Minibinder design against aspartate 1-decarboxylase

The target, aspartate 1-decarboxylase: MMRTMLKSKIHGATVTECNLHYNGSITIDEMLLKASDILPFEKVHVVNLNNGARMETYVIEGKKNSGVIGMNGGMARWGYVGDKVLIISYAQIEEEKLKSYQPKVILVDEKNKLIDKWSR

The starting binder, 63 residues: DPVLARIDASDFLPERRRRLRAGYEALYARADGPGARRRSERFASDSLDYMEETGSPADRRRR

The predicted pose of the binder on its target:
């Protein structure tokens, strides 16, 4: 039996850009993607902590070490610069493999720099 | 595949090219049918356009 499990989470990121006139996506600093095991074009869920909205979109890889979190196109309608978001990815894991399964969760500071690579 | 060829011919740094290729291959492998495949190609192409328009020279090889 396959279970949908948390794979990746970027906790507490701050939106730095909103670009209404581009295709719906989220731009994320390359270093955060690497630390959380998220690839370019990967589908993620974004939860806006300021307004409670939950959206799905695809990732665009942003400038390394810039702290960029860009809400593009339709995503920009559901938040503005300064909002706090969670960025979450899931995977299908065979139930028998759950004992050895570990998601990649990262925490960031107010400038979107890594505080700790994983918390559990 | 035109998207893979574009990634391979780009002046992005090798690590970024590897991540772009891996991400695209995963996206493409999940596309169910010709329509989904075409949408995946369009999405990736548009995303590469965006990255090239907004990217820093520091994220690219100097050649």
């Amino acid at each position: 039996m396959m279970r949908t499990m948390l794979k990746s989470k970027i906790h507490g990121a701050t939106v730095t850009e909103c670009n209404l006139h581009y295709n719906g996506s989220i731009t994320i600093d390359e270093m955060l993607l690497k630390a959380s095991d998220i690839l370019p074009f990967e589908k993620v869920h974004v939860v806006n902590l300021n307004n409670g909205a939950r959206m799905e979109t695809y990732v665009i890889e942003g400038k390394k070490n810039s702290g960029v979190i860009g809400m593009n196109g339709g995503m920009a309608r559901w938040g503005y610069v300064g909002d706090k978001v969670l960025i979450i990815s899931y995977a299908q894991i065979e139930e028998e493999k759950l004992k050895s399964y570990q998601p990649k969760v990262i925490l960031v500071d107010e400038k979107n720099k890594l505080i700790d690579k994983w918390s559990r | 595949d035109p998207v893979l060829a574009r990634i391979d011919a780009s002046d992005f740094l090798p690590e970024r090219r590897r991540r772009l290729r891996a991400g695209y291959e995963a996206l493409y492998a999940r596309a169910d049918g010709p329509g989904a495949r075409r949408r995946s190609e369009r999405f990736a192409s548009d995303s590469l356009d965006y990255m090239e328009e907004t990217g820093s020279p520091a994220d690219r090889r100097r050649r």

The target site centres on a hydrophobic patch of L39, P40, F41, Y58 and I60. The binder's second helix meets a charged rim of target E30, K34 and E61, its third helix reaches target Y22 and N23, and the following loop lies against target K63. Nothing here is measured: all structures and binding effects are computed. Each round mutates the parent, the best binder so far.

Round 1, R16E, ranks lower than the parent. Binder R16 forms salt bridges with target E30 and E61 and hydrogen-bonds to the G62 backbone. Glutamate would probably repel those acids, though the variant has no reliable pose.

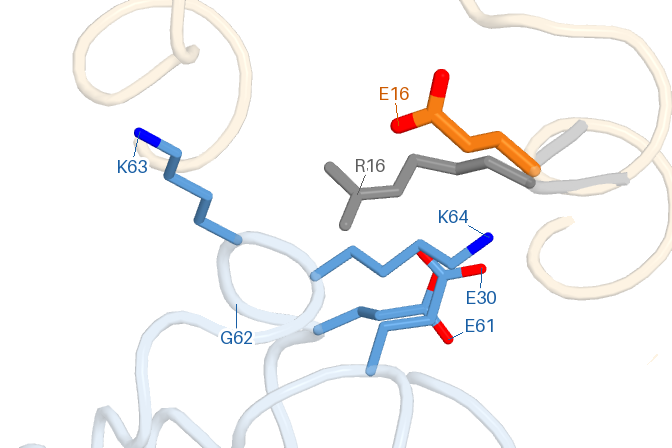
R16E overlaid on the parent's pose, with the old side chain gray, the new one orange and target residues, including E30, E61 and G62, blue. The close-ups each come from a single predicted structure, whose polar contacts are dashed; the text counts only contacts that most of the models share.

Round 2 pairs M51G with D59Q and is predicted to impair binding. In the parent, M51 rests on target I60 and D59 on target K63. Glycine may cost both packing and helix stability, but the pose is uncertain and neither mutation is isolated.

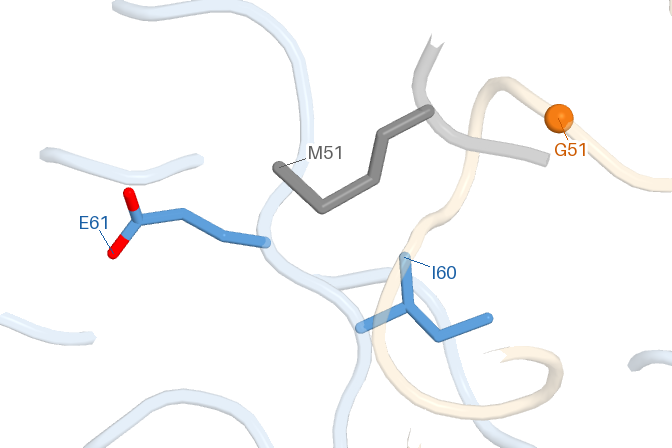
M51G overlaid near target I60 and E61.

With R19Q in round 3, the modelled interaction gets weaker. Binder R19 lies against target K34 and P40, hydrogen-bonds to the I38 backbone and pairs with E61. The variant cannot be placed confidently, but shorter, neutral glutamine could not keep that salt bridge.

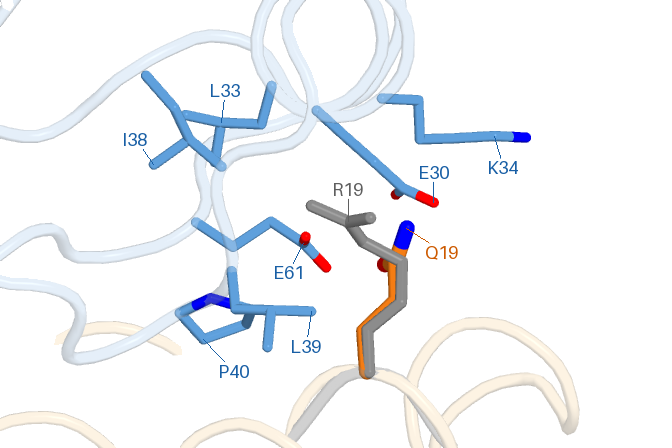
R19Q overlaid near target K34, I38, P40 and E61.

Round 4 combines R19Q, S47T and Y50L, and scores below the parent. On the third helix, S47 and Y50 both meet target Y22 and I60. No dependable pose emerges, and since R19Q ranks lower alone, this says little about its companions.

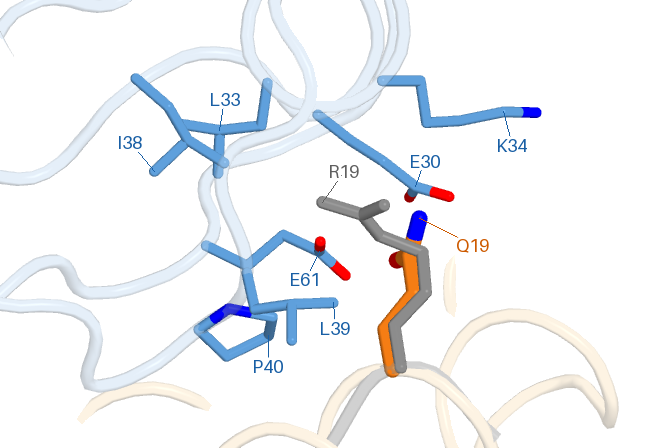
R19Q overlaid beside target I38 and E61.

G23L and Y24W together rank worse in round 5. Binder G23 only grazes target L39, P40 and F41, while Y24 leans on that same F41. Larger side chains may hold the helix off the patch, although their placement is unresolved.

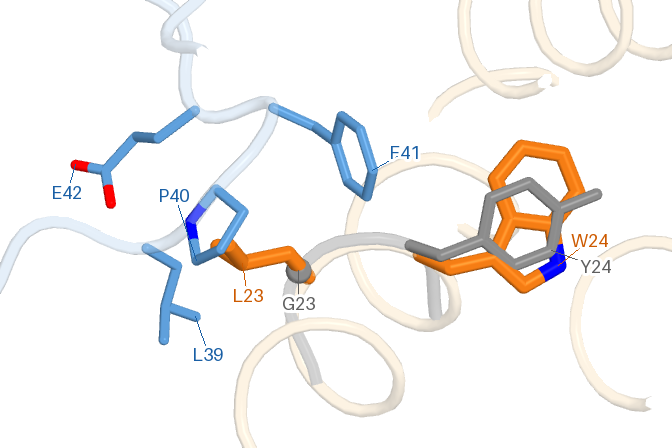
G23L and Y24W overlaid near target L39, P40 and F41.

Round 6, with E15R, L27F and Y50G, ranks lower. The parent's E15 pairs with target K34, and its L27 touches target Y58. Reversing that charge or removing the binder's Y50 ring could each hurt, and there is no trustworthy pose to consult.

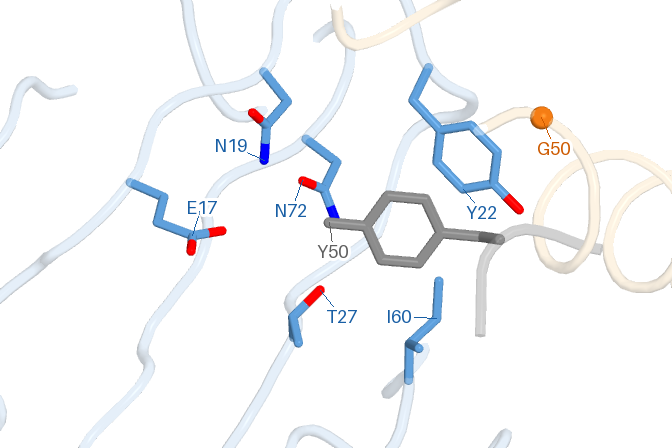
Y50G overlaid near target Y22, T27 and I60.

In round 7, R16I is predicted to impair binding. The pose is uncertain, but isoleucine cannot form salt bridges with target E30 and E61. Taken with R16E, this suggests that the position needs a positive charge.

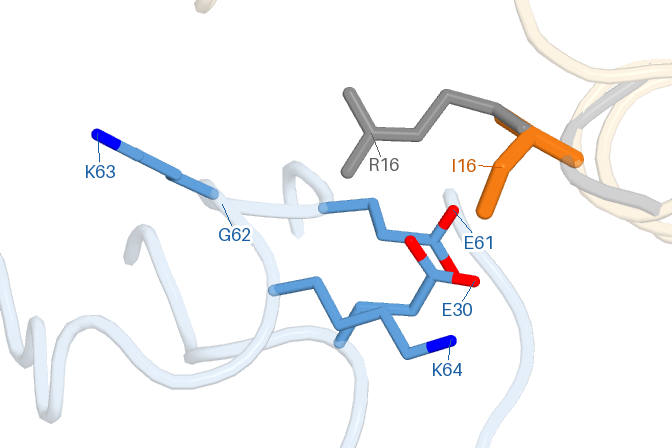
R16I overlaid near target E30, E61 and G62.

Round 8, S47T, ranks higher and becomes the parent. Threonine keeps the backbone hydrogen bond to target Y22 and the packing against F41 and I60, where its extra methyl may fit more snugly. Elsewhere, binder L27 leaves target Y58, and binder D46 loses its hydrogen bond to target N23.

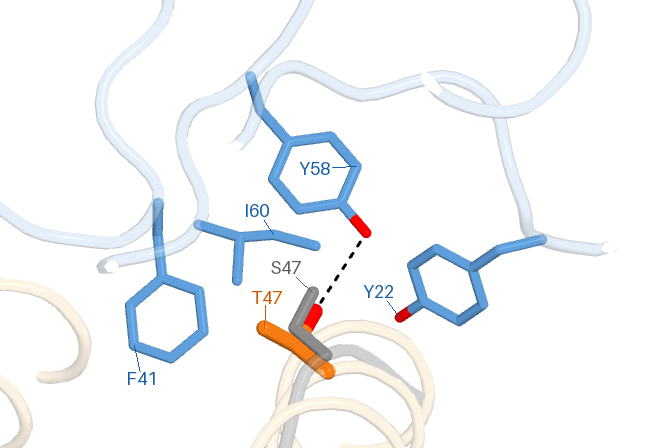
S47T with target Y22, F41, Y58 and I60.

L27P and D59F, in round 9, score far below the parent. Binder L27 now only brushes target F41, so proline distorting the second helix seems likelier than lost packing. Phenylalanine might also disturb the loop at target K63, but the variant finds no convincing pose.

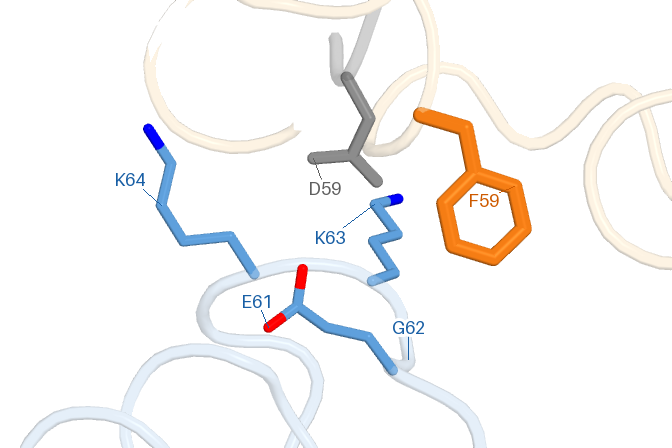
D59F overlaid near target G62 and K63.

Round 10 brings F43I and E53R, which rank better and are both kept. Isoleucine preserves the contact with target Y58, R53 just reaches target Y22 where glutamate had no stable partner, and binder D46 regains its bond to target N23. Neither mutation can be credited alone.

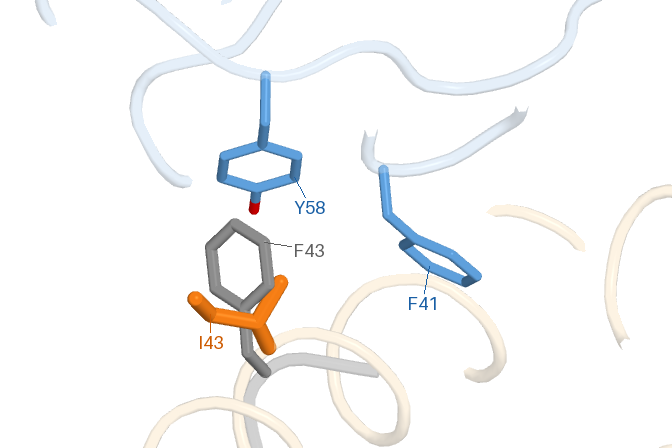
F43I with target F41 and Y58.

With L20F, T54R and S56W in round 11, the modelled interaction gets stronger, and all three carry forward. Binder F20 keeps target F41 but gives up P40. Position 54, previously unengaged, forms a salt bridge with target E17, and W56 spreads over target T27, G62 and K63, where serine hardly reached K63. Binder Y50 gains a hydrogen bond to target T27, while T47 loses its bond to target Y22. The wider footprint plausibly explains the shared gain.

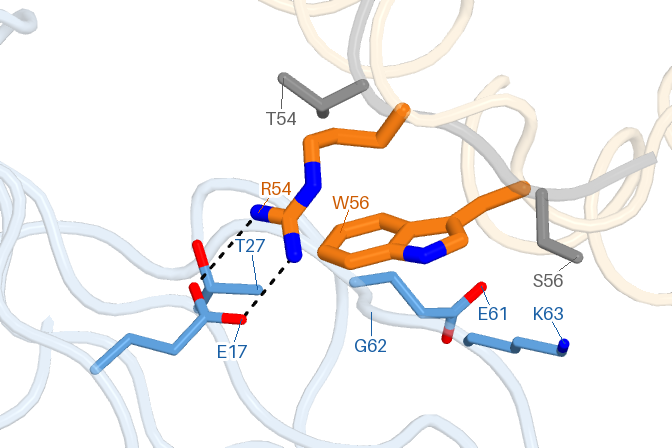
S56W and T54R with target E17, T27, G62 and K63.

Round 12, R16K with R39E, scores above the parent and replaces it. Lysine keeps arginine's links to target E30, E61 and G62, consistent with a need for positive charge, and position 39 has no lasting target contact either way. Binder T47 recovers its bond to target Y22, but the mutated residues' own contacts do not explain the gain.

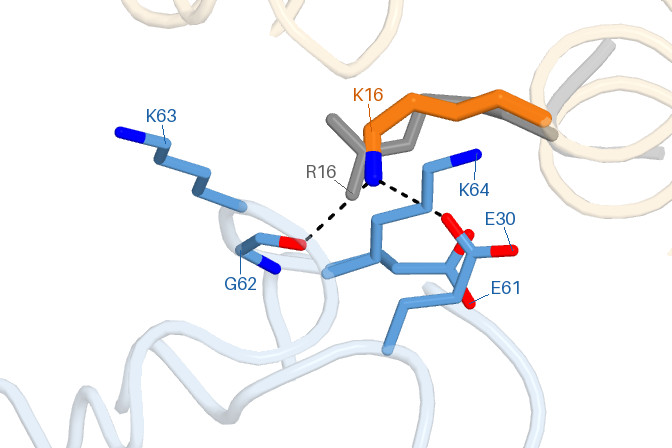
R16K with target E30, E61 and G62.

R19Q and G23S rank far worse in round 13. Glutamine forfeits the charge facing target E61, and serine adds bulk beside target L39, P40 and F41. Without a reliable pose, their shares are unclear.

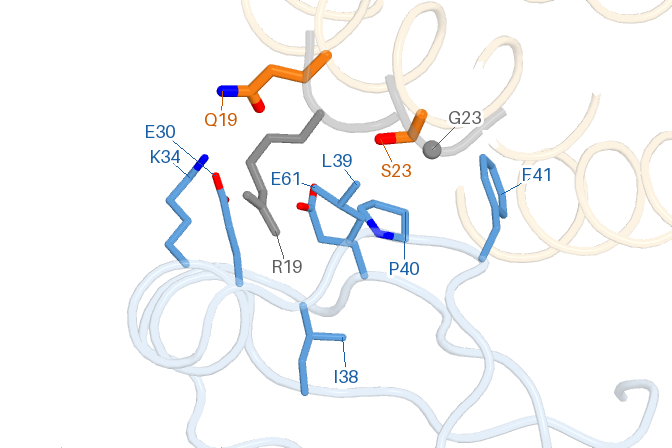
R19Q and G23S with target I38, P40, F41 and E61.

Round 14 applies R19Q alone and is predicted to impair binding greatly. The binder again cannot be placed with confidence. Losing arginine's contacts with target I38 and E61 could therefore account for the previous round without any effect from G23S.

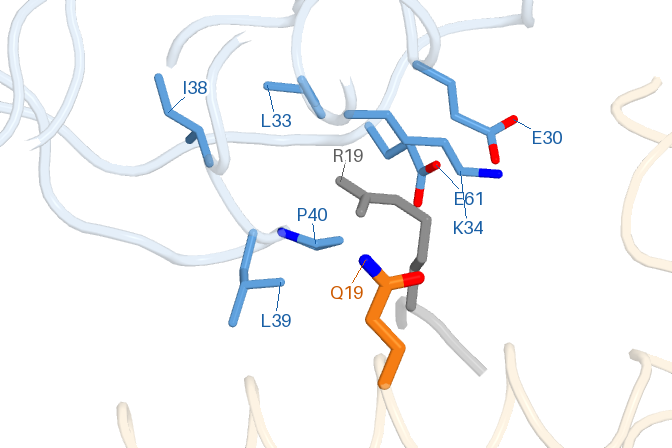
R19Q with target K34, I38, P40 and E61.

In round 15, D46V, A58K and D59Y rank far lower. Valine loses the hydrogen bonds to target Y22 and N23, position 58 stays unengaged, and tyrosine drops the contact with target K63. Either loss may matter, and removing the acid near target E30 does not compensate.

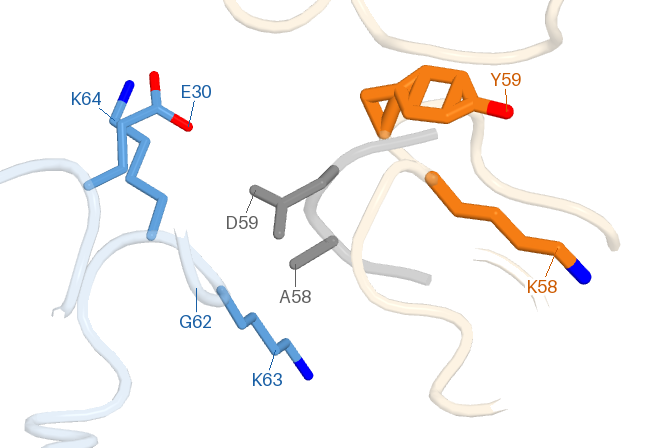
D59Y and A58K with target E30, G62, K63 and K64.

Round 16 makes I43F and D46M, and the modelled interaction gets much weaker. Phenylalanine covers target F41 and Y58 as isoleucine does, whereas methionine touches target N23 without either of aspartate's hydrogen bonds. Position 46 is the likelier cause, though it is never mutated alone.

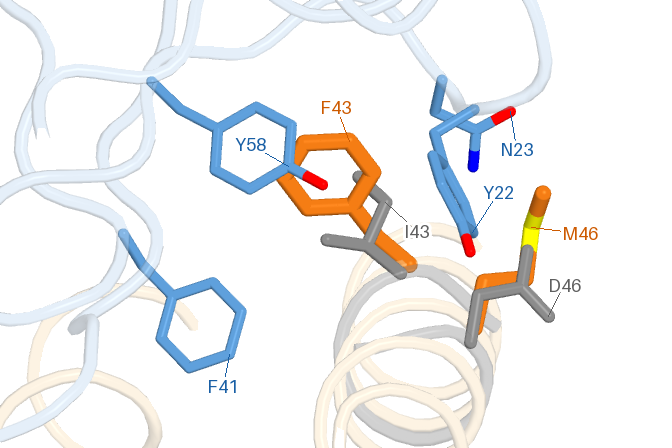
I43F and D46M with target Y22, N23, F41 and Y58.

E15D, F20W and G23V score far below the parent in round 17. Aspartate shortens the reach to target K34, while tryptophan and valine may crowd the surface around target F41. The uncertain pose leaves both explanations open.

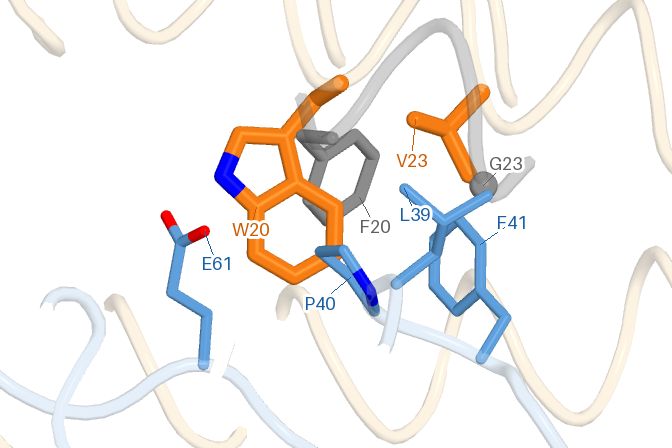
F20W and G23V with target L39, P40 and F41.

The best design comes from round 12 and carries R16K, L20F, R39E, F43I, S47T, E53R, T54R and S56W. It ranks far above the start, with a confidently predicted interface.

Its sequence: DPVLARIDASDFLPEKRRRFRAGYEALYARADGPGARRESERIASDTLDYMERRGWPADRRRR

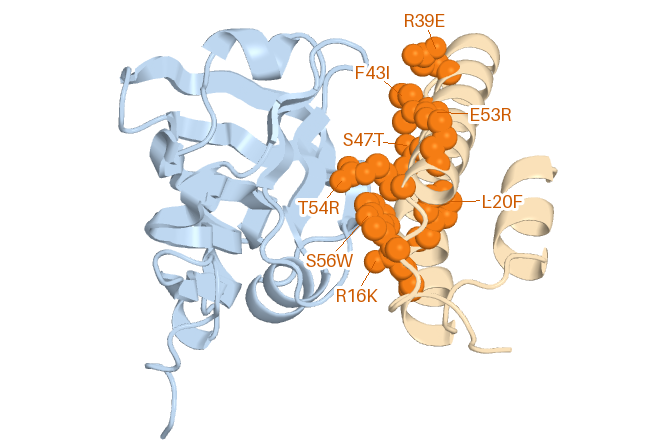
The final complex, target pale blue and binder pale orange, with side chains that differ from the start as orange spheres.

The predictions favor positive charge facing target E30 and E61: lysine or arginine at binder position 16, and arginine at 19, which also reaches the target's I38 backbone. Single mutations support these charges, as they do threonine over serine at 47. The hydrophobic patch is covered by binder F20, A22, Y24, L27, I43, T47 and Y50. Around it, on evidence from combined mutations, the predictions favor E15 for target K34, D46 for target Y22 and N23, R54 for target E17, and W56 and D59 against target K63.

They disfavor acidic or hydrophobic residues at binder position 16, and glutamine at 19. More tentatively, avoid enlarging G23, removing the Y50 ring, making position 46 hydrophobic, or introducing proline or glycine into the contacting helices.